Mutating a minibinder against HxlR

The site studied on HxlR, an HTH-type transcriptional activator from Flavobacteriales, posed a mixed chemical problem. Charged and polar side chains, many of them arginines, lay beside nonpolar strand residues and a loop rich in proline. A binder had to cover the greasy surface while compensating polar groups for the water they lost.

Target sequence: MIALKRCQSQVGKKTIHSMENSTNPENECITYSEKSEKNYDALNTLQLISGKWKILIMKSIAKSCPKRFGELRKDMDSMSQGTLTTQLRELEENGLICRKIYAEVPPKVEYKLSNLGITLLPIISELGNWWQDYSLCIKNK

Starting minibinder, 77 residues: QELDYSGARQYGYPTNRRSAVDAVRRALRDFGVPEDVARRLLRQVRRVARRAERENYDLDAVFVYYYQRIREAAAAQ

All structures were modeled, and the effects on binding are estimates that no experiment has tested. Each candidate was made from the running best, initially the starting design, and compared with it. Residues belong to the binder unless labeled as the target's.

Candidate 1 combined Q1H and D58Y. The terminal Q1 had no steady contact, while loop residue D58 formed a salt bridge with target R99, hydrogen-bonded to target Y111 and lay against target F69 and V109. The predicted effect was strongly negative, and no reliable binding pose emerged. Trading a well-paired carboxylate for a bulky neutral ring was the likelier cause, although this candidate did not separate the mutations.

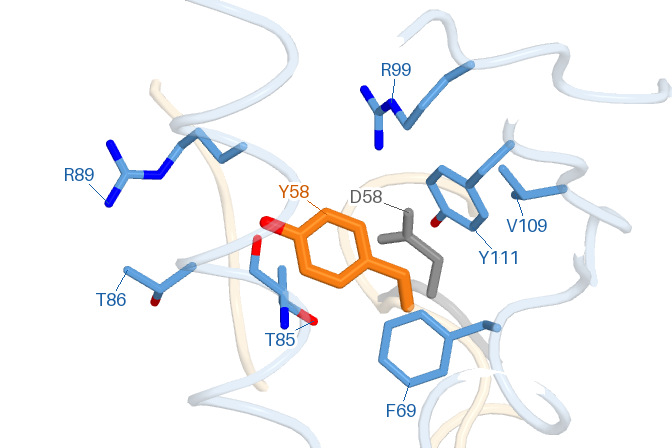
D58Y laid onto the earlier pose, with the old side chain gray, the new one orange, and target residues including F69, R99 and Y111 blue. Throughout, dashed lines are the polar contacts of just the one model drawn; the discussion ignores those that don't recur across predictions.

Candidate 2 carried Y5T, in the N-terminal loop. Y5 hydrogen-bonded to target E92 and R99 and rested against target R99 and I101. The ranking was essentially unchanged. T5 only grazed target I101, suggesting that the tyrosine's contacts brought little net benefit.

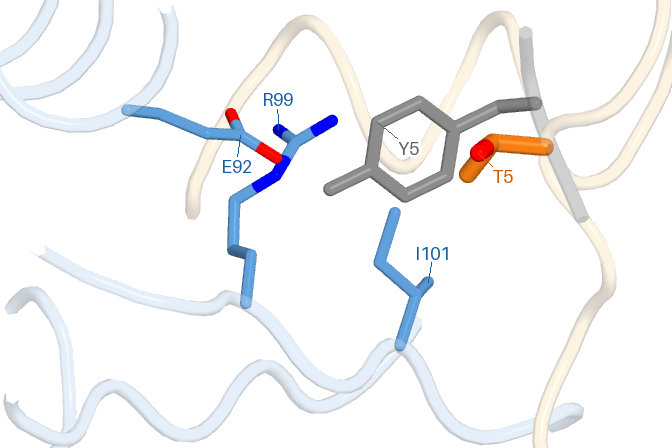
Y5T beside target E92, R99 and I101.

Candidate 3 introduced V62A in helix 3, where the valine just brushed target P107. It was expected to be a much weaker binder, and the complex could not be modeled with confidence. So marginal a contact did not explain the loss. The valine may instead have supported the binder's own fold.

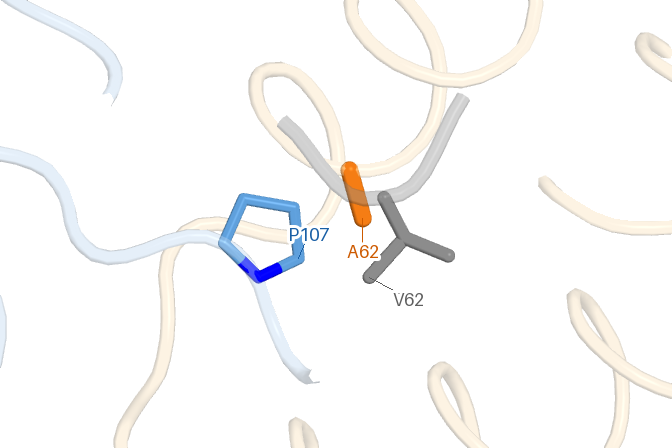
V62A near target P107.

Candidate 4 paired A52F in helix 2 with Y65I in helix 3. The A52 backbone hydrogen-bonded to target Q81, and Y65 covered target A103, V105 and P107. The pair ranked far lower, with no dependable placement on the target. Phenylalanine may have crowded a small space, isoleucine may have failed to replace the ring's broad surface, or both.

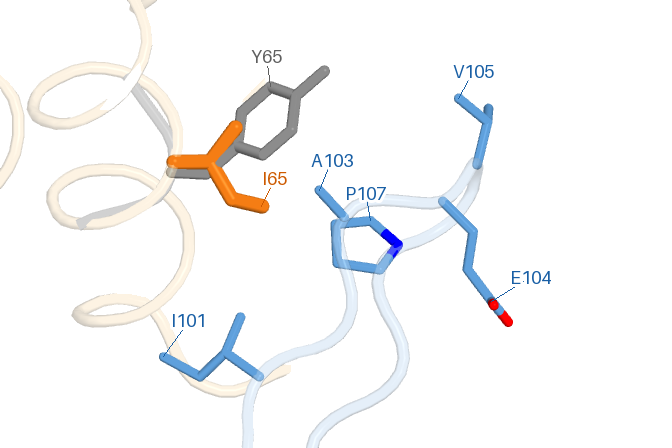
Y65I with target A103, V105 and P107.

Candidate 5 made the mutation Q1E at the terminus, which had no steady partner. The predicted effect was neutral. E1 lay against target K100 and formed a salt bridge with it, while Y5 lost its hydrogen bond to target R99. An ion pair at a flexible chain end may gain little over leaving both charges in water.

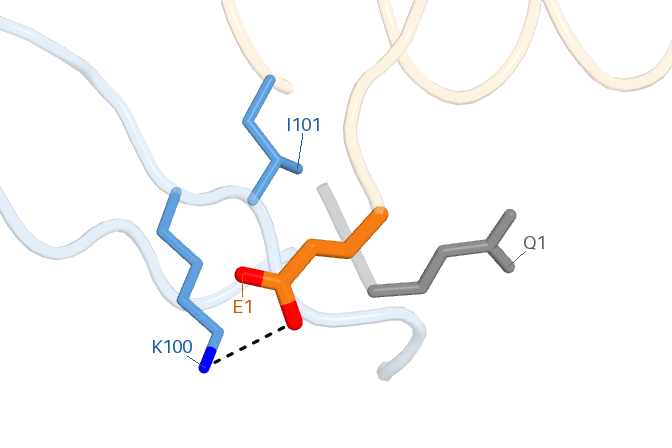
Q1E near target K100 and I101, with the old binder laid onto the new pose.

Candidate 6 changed two loop residues through L3W and Y57W. L3 lightly touched target I101, whereas Y57 sat against target P106 and P107 and made a backbone hydrogen bond to target Q81. Much weaker binding was predicted, and the pose became uncertain. Either tryptophan could have been too bulky for its surroundings.

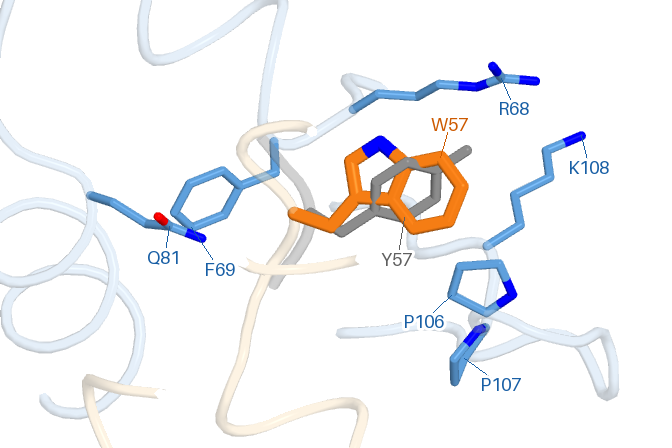
Y57W among target Q81, P106, P107 and K108.

Candidate 7 used Y5W to replace the tyrosine contacting target E92, R99 and I101. It ranked about level with the running best, still the starting design. W5 leaned on target E92 without the former hydrogen bonds. With both a smaller and a larger residue tolerated, position 5 appeared to contribute little.

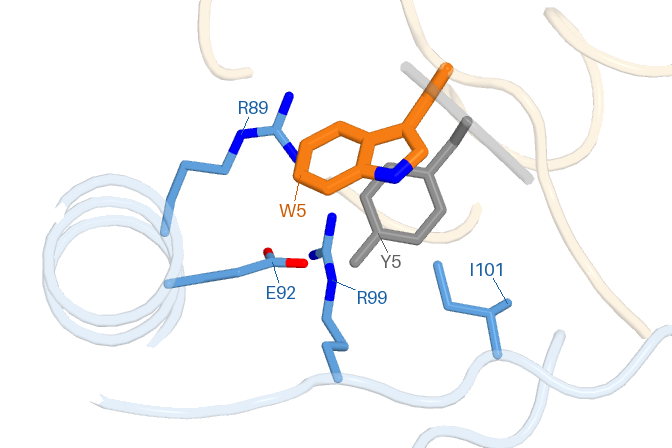
Y5W with target R89, E92, R99 and I101.

Candidate 8 combined Y5T with N56D. Y5 contacted target E92, R99 and I101, and loop residue N56 touched and hydrogen-bonded to target R73. The predicted effect was positive, and both mutations entered the running best. D56 formed a salt bridge with target R73, hydrogen-bonded to target Q81 and settled against target G70 with a backbone-to-backbone hydrogen bond. T5 only skimmed target R99 and I101. Elsewhere, E2 paired with target K100, L3 reached target A103, and the backbone bond to target Q81 passed from Y57 to E53. Since Y5T alone had been neutral, N56D probably supplied the gain, adding a charge opposite the arginine with almost no change in shape.

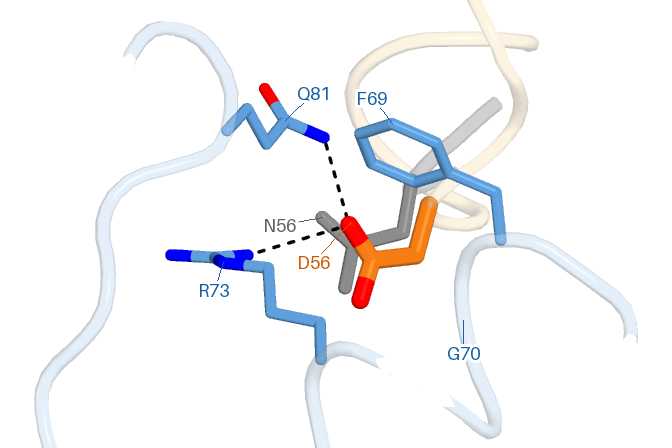
N56D beside target F69, G70, R73 and Q81.

Candidate 9 carried E2D and L59F. E2 held the salt bridge to target K100, and L59 in helix 3 grazed target Q81. This candidate ranked lower. D2 kept the salt bridge and F59 pressed against target Q81, whose backbone partners shifted from E53 to A52 and Y57. Packing was lost between D56 and target G70, and between L3 and target A103. The larger ring may have displaced the neighboring loop, but a cost from E2D could not be excluded.

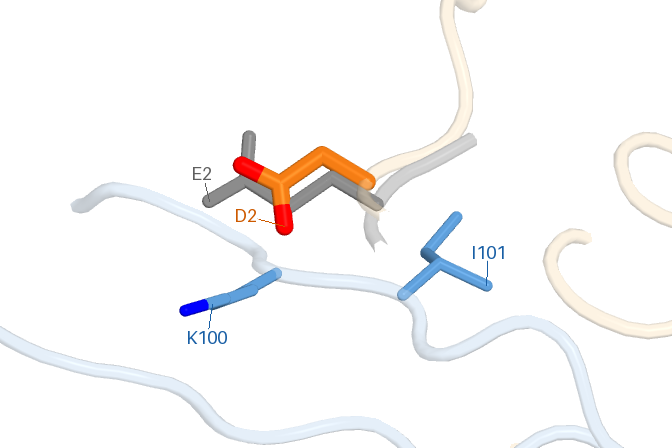
E2D near target K100 and I101.

Candidate 10 applied E2L to the same glutamate, which lay against target K100 as its ionic partner. It was expected to be a stronger binder and became the running best. L2 gave up the salt bridge and nestled against target Y102. Y13 gained a hydrogen bond to target E92, while A61 lost contact with target I101. Covering an aromatic surface was apparently worth more here than pairing with a flexible lysine.

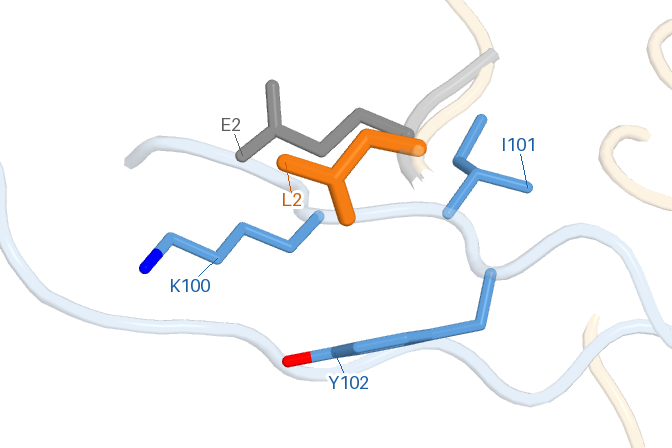
E2L with target K100, I101 and Y102.

Candidate 11 joined L3E to R51Q. By now L3 shared a backbone-to-backbone hydrogen bond with target I101 and lay against target I101 and A103, while R51 in helix 2 touched target P106. The predicted effect was negative. Q51 preserved the proline contact, but E3 found no steady partner. L2 left target Y102 to take over the bond to target I101, and Q1 lost a backbone bond to target A103. The terminal segment seemed to have slipped by one residue, plausibly because glutamate suited the nonpolar patch poorly, though R51Q may also have contributed.

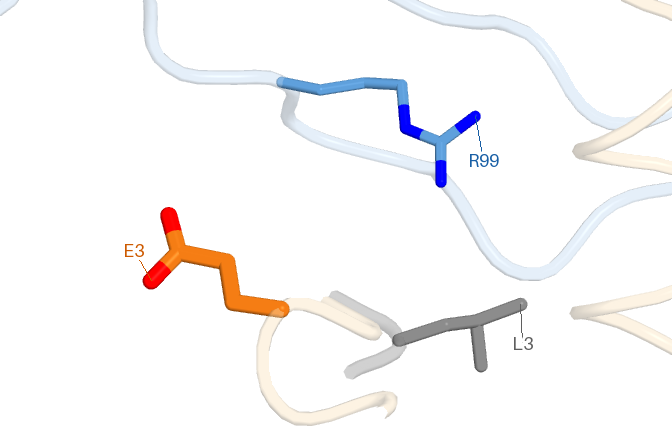
L3E and target R99, with the old binder laid onto the new pose.

Candidate 12 introduced D56G at the aspartate engaging target G70, R73 and Q81. It ranked far lower. G56 made only glancing contact with those residues and target F69, and Y57 came away from target P107. Glycine removed the charge and probably loosened the loop as well.

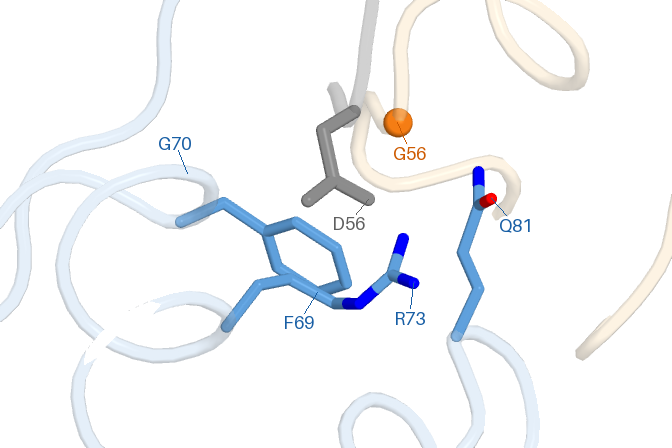
D56G with target F69, G70, R73 and Q81.

Candidate 13 tested D56Q, again replacing the partner of target G70, R73 and Q81. The predicted effect was large and negative. Q56 rested against target R73, but the salt bridge and the position's hydrogen bonds were gone. Polarity alone seemed insufficient when the side chain was longer and uncharged.

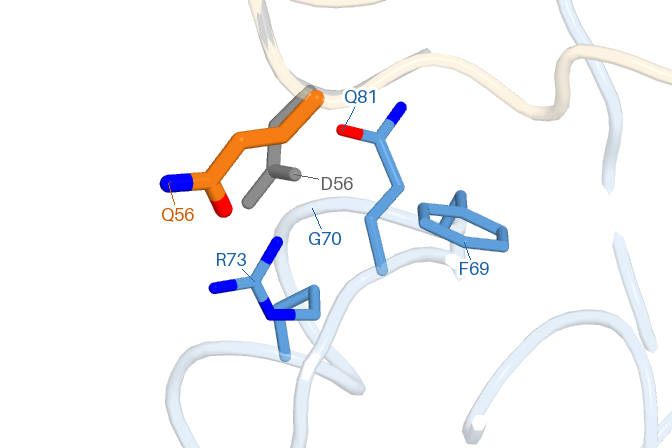
D56Q beside target F69, G70, R73 and Q81.

Candidate 14 combined L3V, at the contact with target I101 and A103, and D56T, at the contact with target G70, R73 and Q81. It was expected to be a weaker binder. V3 retained the leucine's contacts. T56 kept the backbone bond to target G70 and fitted against target F69, G70 and R73, but lacked the salt bridge and the hydrogen bond to target Q81. Those losses offered the simplest explanation, although neither mutation was tested alone. The surviving backbone bond may have made the drop smaller than with glycine or glutamine.

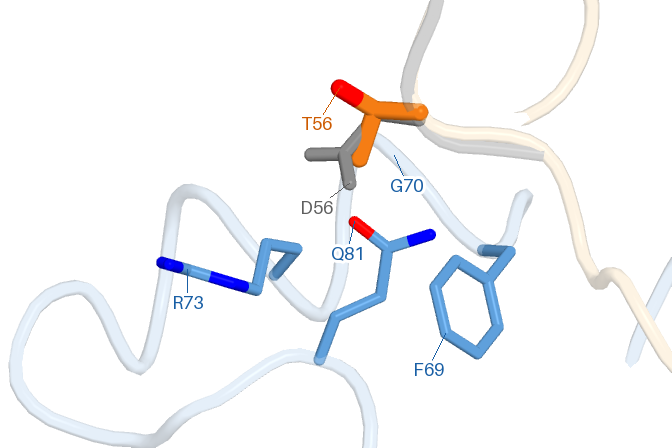
D56T among target F69, G70, R73 and Q81.

Candidate 15 carried D58L. The aspartate bonded to target R99 and Y111 and lay against target F69 and V109. The candidate ranked far below the running best and yielded no trustworthy pose. Leucine could offer neither a salt bridge nor a side-chain hydrogen bond, and the nonpolar neighbors evidently could not compensate.

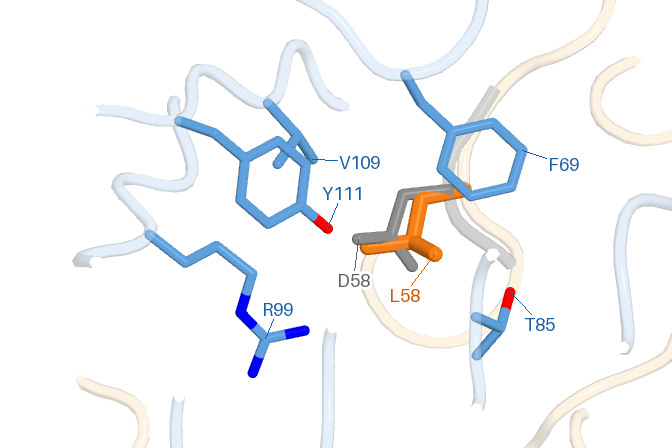
D58L with target F69, R99, V109 and Y111.

Candidate 16 made the mutation D58E within the same group of target residues, F69, R99, V109 and Y111. It ranked higher and was carried forward as the running best. E58 kept the salt bridge to target R99, the hydrogen bond to target Y111 and the contact with target F69, while leaving target V109. New packing joined T15 to target G82, A52 to target P106 and Y57 to target K108, and Y13 lost its bond to target E92. The extra methylene may have let the carboxylate hold its partners while the surrounding binder settled more favorably.

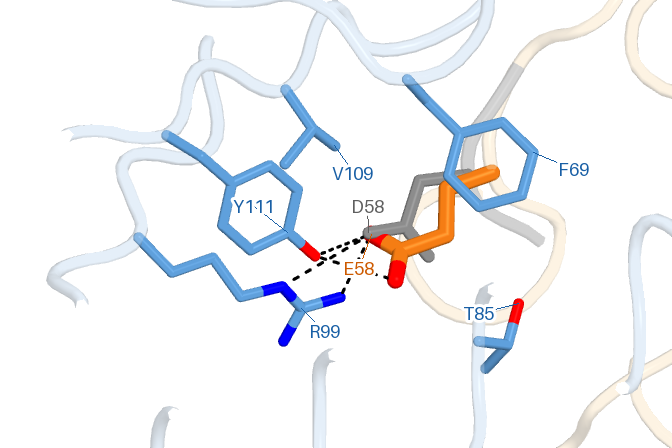
D58E beside target F69, R99, V109 and Y111.

Candidate 17 introduced E58Y, replacing the glutamate that contacted target F69, R99 and Y111. It was expected to be a far weaker binder, and no well-defined complex was obtained. Tyrosine here was thus enough to produce the kind of loss seen in candidate 1, presumably through its missing charge and added bulk.

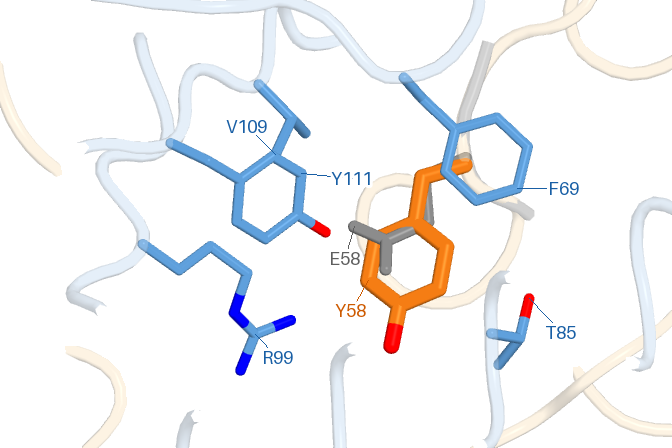
E58Y among target F69, R99, V109 and Y111.

Candidate 18 revisited Q1E, with Q1 now sharing a backbone-to-backbone hydrogen bond with target A103. The predicted effect was negligible, and the mutation was not kept. E1 made the same bond, consistent with a contact that depended little on the side chain.

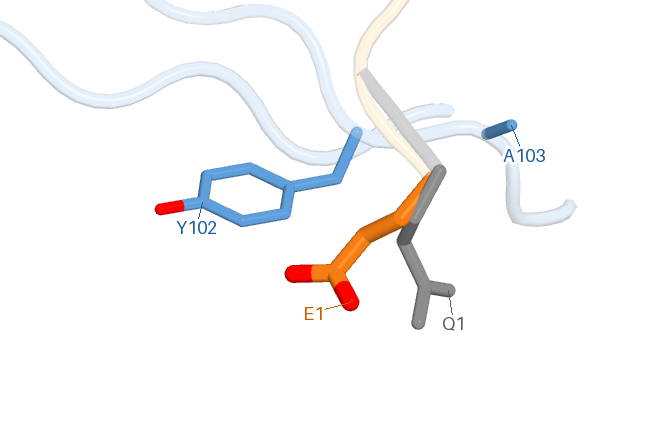
Q1E near target Y102 and A103.

The overall best was candidate 16, which carried E2L, Y5T, N56D and D58E. It ranked far higher than the starting design, and its interface was predicted with confidence.

Final sequence: QLLDTSGARQYGYPTNRRSAVDAVRRALRDFGVPEDVARRLLRQVRRVARRAEREDYELDAVFVYYYQRIREAAAAQ

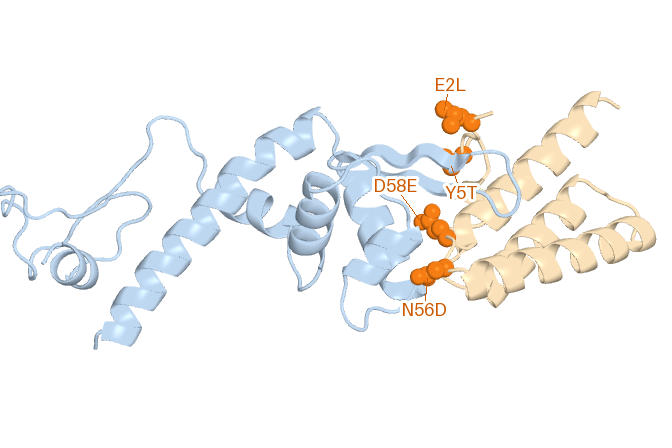
The final complex, with the target pale blue, the binder pale orange and the side chains that differ from the start as orange spheres.

Against this target, the predictions favored two acidic anchors in the binder loop between helices 2 and 3: aspartate at 56, facing target G70, R73 and Q81, and glutamate at 58, facing target R99 and Y111. Reach appeared to matter alongside charge, since glutamate outranked aspartate at 58. They also favored leucines at 2 and 3, lying along target residues K100 to A103 with backbone hydrogen bonds holding the segment in register. V48, R51, A52, Y57 and Y65 covered the target's V105 to P107 loop, though their individual contributions were not isolated. Position 5 tolerated threonine or tryptophan, and position 1 tolerated glutamate.

The predictions argued against uncharged residues at 56 or 58 and against trimming V62 to alanine, despite its minimal contact with the target. Less firmly, because the mutations came in pairs, they also discouraged a charge at 3, larger aromatic residues at 3, 52, 57 or 59, and loss of the ring at 65.